The target was the acyl carrier protein from Gemmiger: MQYNDLLEILAEQFDCEPDDLTEDTDLTEDLGADELDATELAWNVGEGIGREVPQEDMAACRTVGDVWRYICENTWHTAQGSF

The starting binder was a nanobody, numbered sequentially along its chain: EVQLVESGGGLVQPGGSLRLSCAASGRTSDIYMLGWFRQAPGKGRELVASIPLDNDFTYYPDSVEGRFTISRDNAKRMVYLQMNSLRAEDTAVYYCAALIELARGTYIIYWGQGTQVTVSS

Folding the sequences together gives this model.
């Protein structure tokens, strides 16, 4: 899952343009994310990285950059066979 | 198939710096991400830096953020790890790794042989 794929997911979910998003964009304060948004994001991220993502892990991410860092770490863990 | 060869390990004093290099060969166009892992004696392998092949959105765990920098030179098929402000707890065998995406959600890792980094006075 590439960084631009994440931006497209967020843009579709929050009805904005990918170009409006930066690494520092706050999911709650800038995009208005709630618990349902965290659940939807966890589903989309999980499909991208090949493992189930708990809603609470996405809820703990404050910014777009936090979500990207989560994706990077957990993609390597998926390849290692970690759960 | 990808082959990875690390170099640049050695003995360094606390607070010192060291730069690791990794040469990649084989089917390097299939690489999705490059990374550095480390393994201290009796411990599992720990990811310490990651960089995608086609962008600069790097990842570092808290234990090394601000001290370690991953970079790559795609033309030379090289990946580097600059390690600054080294501490005794950074002592480990460091591995270069290449992540290949076979299909969406399906990945494999190719590993280098490892290079020893020892931080001691």
């Amino acid at each position: 899952m590439q960084y631009n794929d994440l931006l497209e997911i967020l843009a579709e979910q929050f009805d904005c343009e990918p170009d409006d998003l930066t690494e520092d964009t706050d999911l709650t304060e800038d995009l208005g994310a709630d618990e349902l948004d965290a659940t939807e994001l966890a589903w989309n991220v999980g499909e991208g990285i090949g493992r189930e993502v708990p809603q609470e892990d996405m809820a703990a991410c404050r910014t777009v950059g936090d979500v990207w860092r989560y994706i990077c770490e957990n993609t390597w863990h998926t390849a290692q066979g970690s759960f | 198939e990808v082959q990875l060869v690390e170099s640049g390990g050695g003995l360094v004093q606390p607070g010192g710096s060291l730069r690791l290099s990794c040469a990649a060969s084989g089917r390097t166009s299939d690489i999705y991400m490059l990374g550095w892992f480390r393994q201290a004696p009796g411990k599992g392998r720990e990811l310490v830096a990651s960089i995608p092949l086609d962008n600069d959105f790097t990842y570092y765990p808290d234990s090394v953020e601000g001290r370690f920098t991953i970079s790559r030179d795609n033309a030379k098929r090289m990946v580097y790890l600059q390690m600054n402000s080294l501490r005794a707890e950074d002592t480990a065998v460091y591995y270069c790794a290449a992540l290949i995406e076979l299909a969406r959600g399906t990945y494999i890792i190719y590993w280098g042989q490892g290079t020893q980094v020892t931080v001691s006075s």

Every structure and every effect on binding described here was computed, not measured.

The first variant was R104T/G105D, in the binder's CDR3. R104 only grazed target E47, and G105 lay lightly against target G48, I49, G50 and T78. With these mutations, engagement with the target was predicted to be preserved. T104 brushed target E47 and G48, and D105 rested on target G50, but the closer contact apparently added little. The starting design remained the running best.

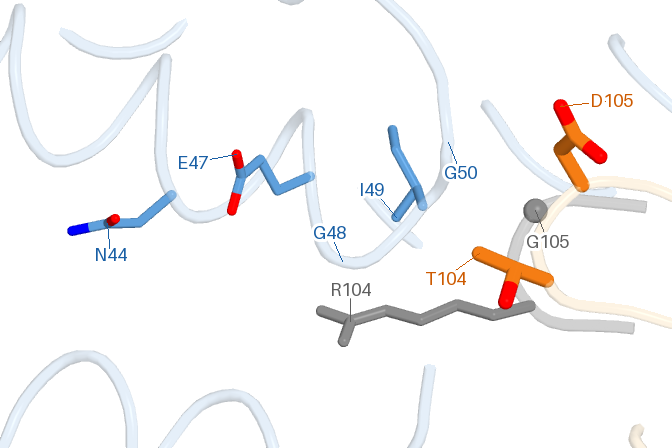
R104T/G105D is shown near target E47, G48 and G50, with old side chains in gray, new ones in orange and target residues in blue. Throughout, dashed lines are the polar contacts of just the one model drawn; the discussion ignores those that don't recur across predictions.

I108V shortened a CDR3 side chain that had no stable contact with the target. The mutation was expected to leave affinity intact and was not kept. Valine made no lasting contact either, so the missing methylene probably mattered little.

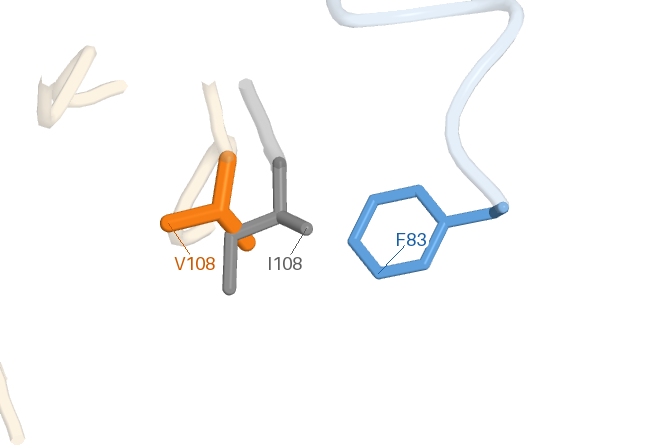
I108V is shown with target F83.

F57W enlarged a CDR2 ring that lay against target Y3 and W68, while its backbone hydrogen-bonded to W68. Carrying it, the binder was predicted to attach with about equal firmness, and the running best stood. Tryptophan retained the backbone bond and the Y3 contact but no longer packed against W68, suggesting that the extra aromatic surface went unused.

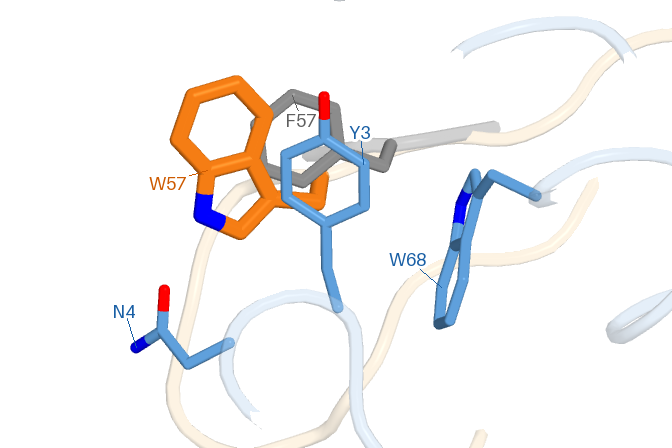
F57W is shown beside target Y3, N4 and W68.

A97V/L99W added bulk at two CDR3 positions that both touched target W76. Engagement was predicted to be severely impaired, and the pair was discarded. The binder could not be placed reliably on the target, so there were no new contacts to interpret. Crowding around the large indole of W76 was a plausible cause, although neither mutation could be blamed individually.

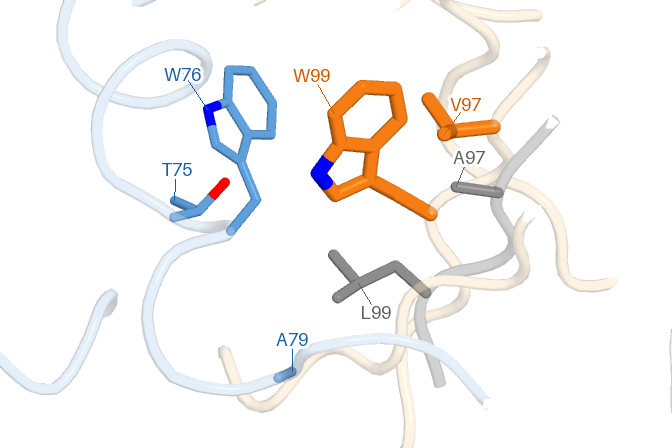
A97V/L99W is shown with target T75, W76 and A79.

D54N removed a negative charge from a CDR2 residue that skimmed target Q2. Affinity was expected to stay about the same, and the mutation was left behind. Asparagine made the same faint contact, which suggested that charge was unimportant there.

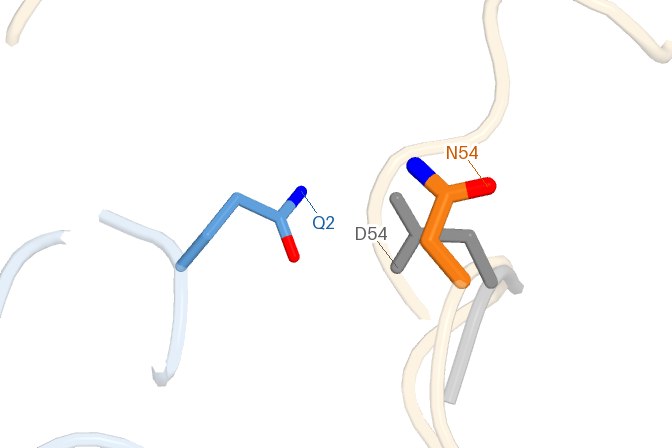
D54N is shown near target Q2.

M33S/F57R changed CDR1 and CDR2 together. Binder M33 had touched target W68, C72 and W76, and F57 had leaned on target Y3 and W68. The variant was modelled as holding about as firmly as the running best and was not adopted. R57 kept the phenylalanine's contacts and added a salt bridge to target E23, whereas the small S33 merely grazed W76. A gain may have offset a loss, but the mutations were not tested separately.

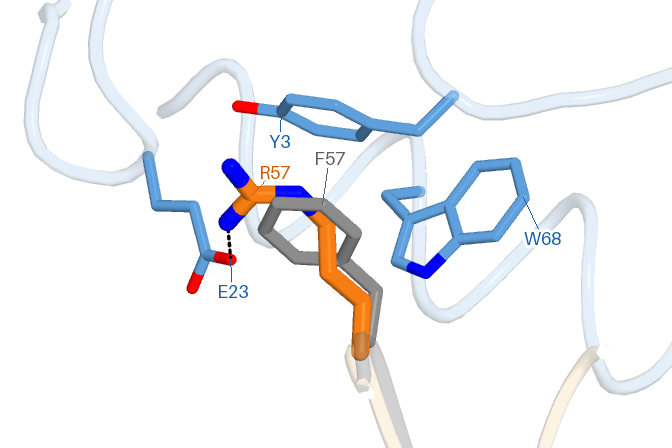
F57R is shown among target Y3, E23 and W68.

R104P put a rigid proline in CDR3, where arginine had only brushed target E47. The binder's engagement was predicted to be preserved, so the running best was unchanged. Proline found no steady partner, and the arginine had probably contributed little in this design.

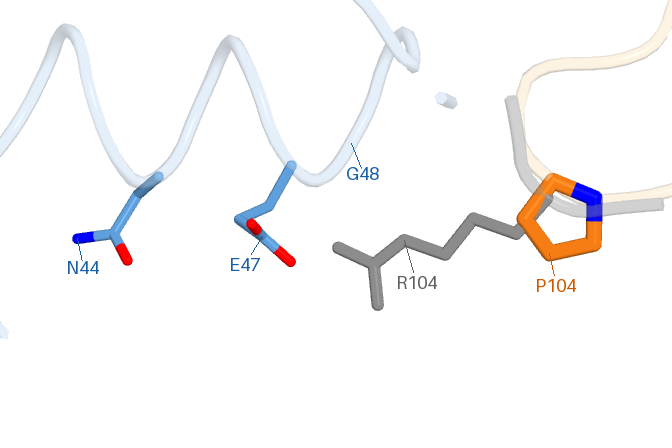
R104P is shown with target N44, E47 and G48.

L34I/R104H altered two lightly engaged binder residues, L34 in CDR1 near target W76 and R104 near target E47. The pair was expected to leave affinity intact and was not carried forward. I34 stayed marginal, while H104 hydrogen-bonded to the backbone of target E47 and G50 and settled against G48 and G50. Binder Y32 and Y107 meanwhile lost hydrogen bonds to the target's N-terminus, perhaps cancelling any benefit.

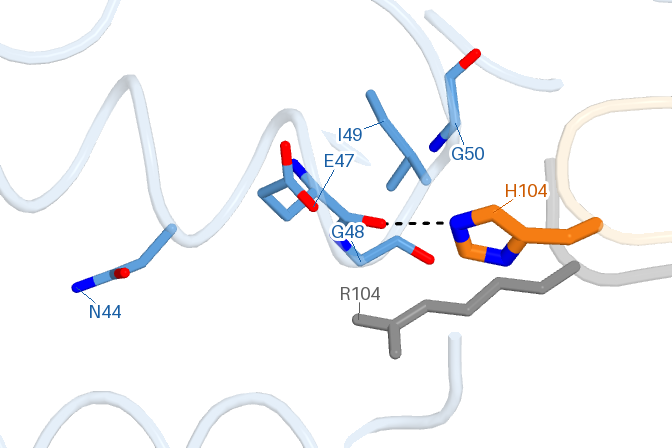
R104H is shown alongside target E47, G48 and G50.

F57H placed a smaller, polar ring where the binder's phenylalanine met target Y3 and W68. Carrying it, the binder was predicted to attach more firmly, and this variant became the running best. Histidine retained those contacts and the backbone bond to W68, and it also touched and hydrogen-bonded to target E23. Tryptophan had offered a ring without engaging E23, and arginine had reached E23 without a ring, so histidine's likely advantage was doing both compactly.

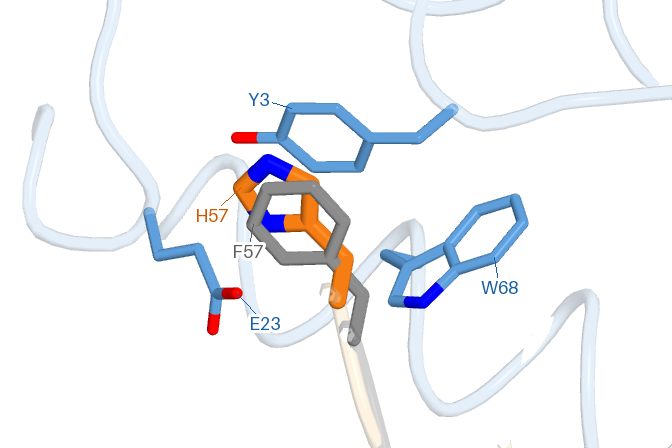
F57H is shown among target Y3, E23 and W68.

G35N/I108V was made on that background. Binder G35, in CDR1, scarcely reached target W76, and I108 had no steady partner. Engagement was predicted to be enhanced, and both mutations joined the running best. N35 made no lasting contact, and V108 only skimmed target A79 and Q80. Elsewhere, binder R45 met target F83 and binder Y60 and D62 bonded to target R69, while binder M33 and S50 let go of W76. The benefit may therefore have come from a shift in how the binder sat. I108V had been neutral in the starting design, but G35N was never tested alone, so the credit belonged to the pair.

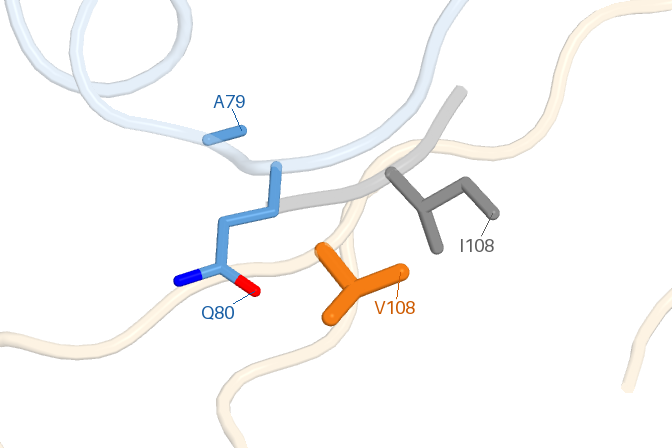
I108V is shown near target A79 and Q80.

Y32Q replaced a CDR1 tyrosine that lay across target M1 and Q2 and hydrogen-bonded to the M1 backbone. The mutation was expected to lower affinity and was rejected. Glutamine kept that bond and the Q2 contact, and even added a backbone hydrogen bond to Q2, but it no longer packed against M1. A backbone bond between binder G105 and target G48 also disappeared. In this setting, the new contacts seemed a poor substitute for the ring's broad surface.

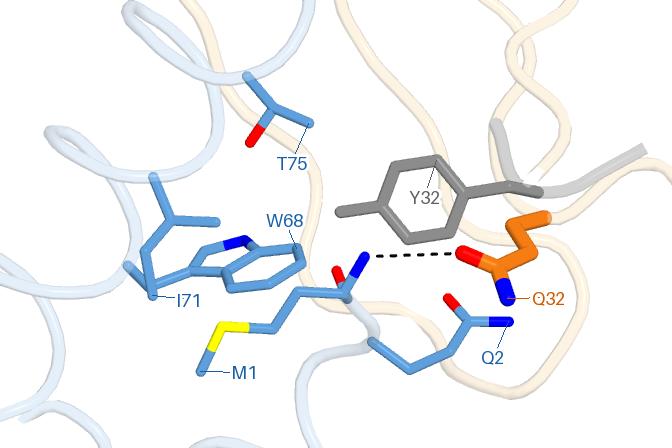
Y32Q is shown with target M1, Q2, W68, I71 and T75.

L53Y changed a CDR2 residue that had no consistent contact with the target. The resulting binder was computed to hold on more firmly and became the running best. Tyrosine made no steady contact either, so the contacts did not explain the improvement.

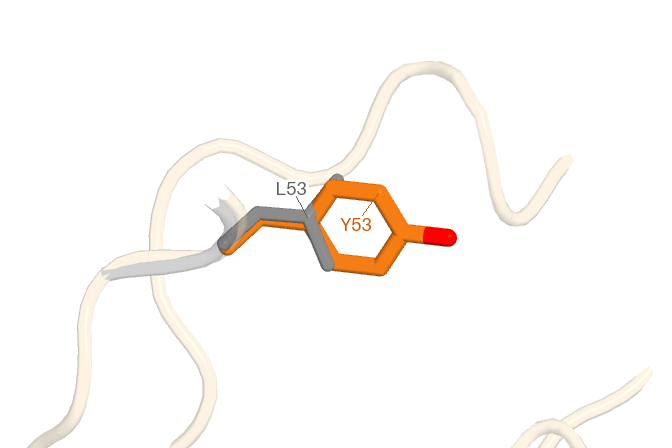
L53Y is shown with no target residue close enough to be drawn.

Y59F removed the hydroxyl from a CDR2 tyrosine that rested on target R69, C72 and E73 and hydrogen-bonded to E73. Engagement was predicted to be impaired, and tyrosine stayed. Phenylalanine touched the same residues but could not form the bond, which pointed to the value of a hydroxyl donor facing the target's carboxylate.

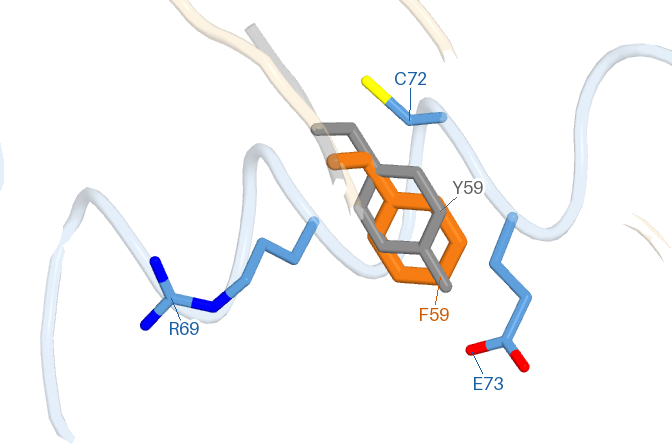
Y59F is shown against target R69, C72 and E73.

R104P/Y107H changed two CDR3 residues. In the running best, R104 now formed a salt bridge with target E47, while Y107 lay against target I49, T75 and A79 and hydrogen-bonded to the backbone of M1 and G48. The pair was expected to lower affinity and was dropped. Proline gave up the salt bridge, histidine kept the packing but lost those hydrogen bonds, and binder L99 parted from target W76. Either mutation could have been responsible.

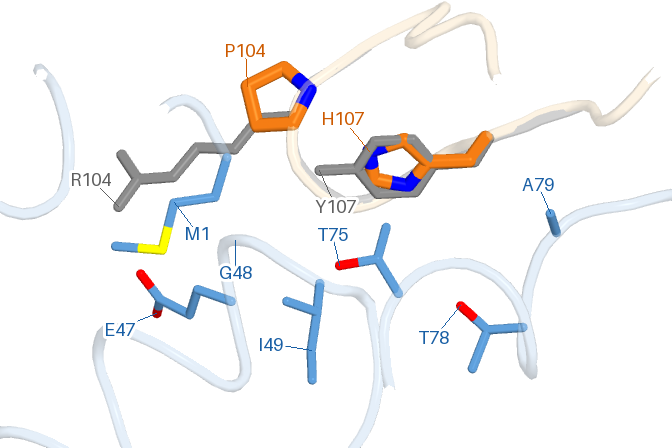
R104P/Y107H is shown with target M1, E47, G48, I49, T75 and A79.

Y107H was then made alone, replacing the binder tyrosine that reached from target I49, T75 and A79 to the M1 and G48 backbone. This binder was predicted to attach less firmly and was not retained. Histidine again kept the packing and a backbone pairing with target Q80, but the bonds to M1 and G48 went, as did the contact of binder L99 with W76. The shorter side chain probably lacked reach, although earlier variants had lost those bonds without a net penalty.

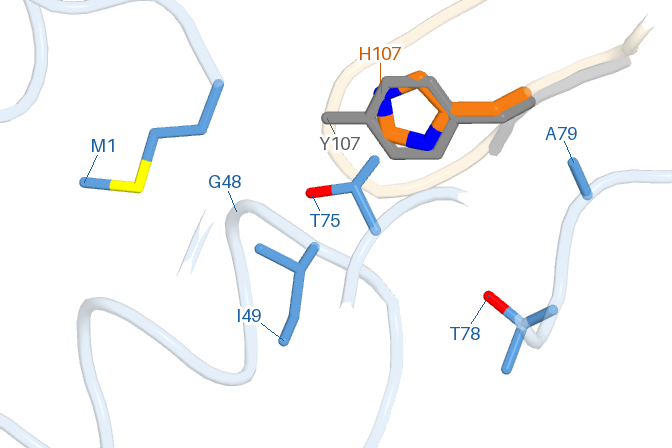
Y107H is shown among target M1, G48, I49, T75 and A79.

Y32Q/Y107H replaced both binder tyrosines that hydrogen-bonded to the backbone of target M1. Together, the mutations were expected to leave affinity about intact, although each had been unfavorable alone, and the running best stood. Q32 touched only target Q2, while H107 kept its packing and now bonded to the M1 backbone. Binder R104 and G105 also gained contacts with target E47, though binder E101 came near the like-charged target D5. This rearrangement may have compensated for the lost tyrosines, a reminder that the effects of mutations need not add up.

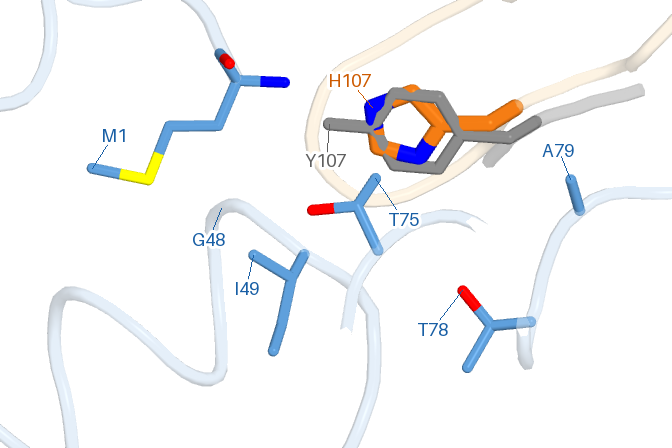
Y107H is shown near target M1, G48, I49, T75 and A79.

The best design overall carried G35N/L53Y/F57H/I108V and was predicted to bind far better than the start, with a confidently modelled interface: EVQLVESGGGLVQPGGSLRLSCAASGRTSDIYMLNWFRQAPGKGRELVASIPYDNDHTYYPDSVEGRFTISRDNAKRMVYLQMNSLRAEDTAVYYCAALIELARGTYVIYWGQGTQVTVSS

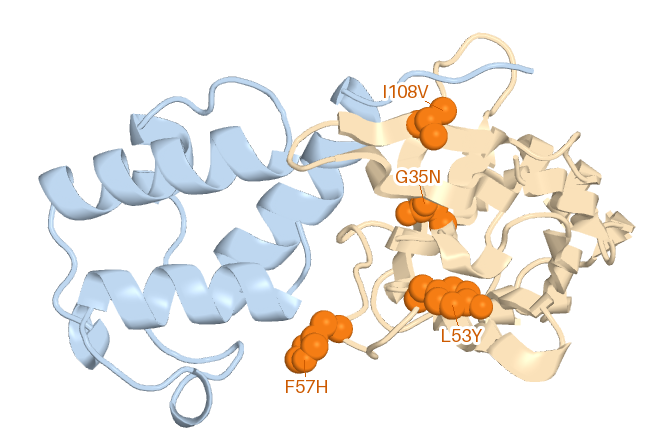
The whole final complex is shown with the target in pale blue, the binder in pale orange and the side chains that differ from the start as orange spheres.

The predictions favored a binder whose rings combined packing with hydrogen bonding. These were histidine at 57 against target Y3, E23 and W68, tyrosine at 59 with its hydroxyl on target E73, tyrosine at 32 over target M1 and Q2, and tyrosine at 107 against target I49, T75 and A79. Nonpolar binder residues supported them, with M33 on target W68, F37 and L99 on target W76, and I109 on target A79. Binder R45 and W111 met target F83, and binder R104 paired with target E47, although position 104 had tolerated substitution in the starting design. The predictions also favored L53Y and the G35N/I108V pair, despite little direct contact. They disfavored removing the hydroxyl at binder position 59, making Y32Q or Y107H singly and, most strongly, enlarging positions 97 and 99 together beside target W76.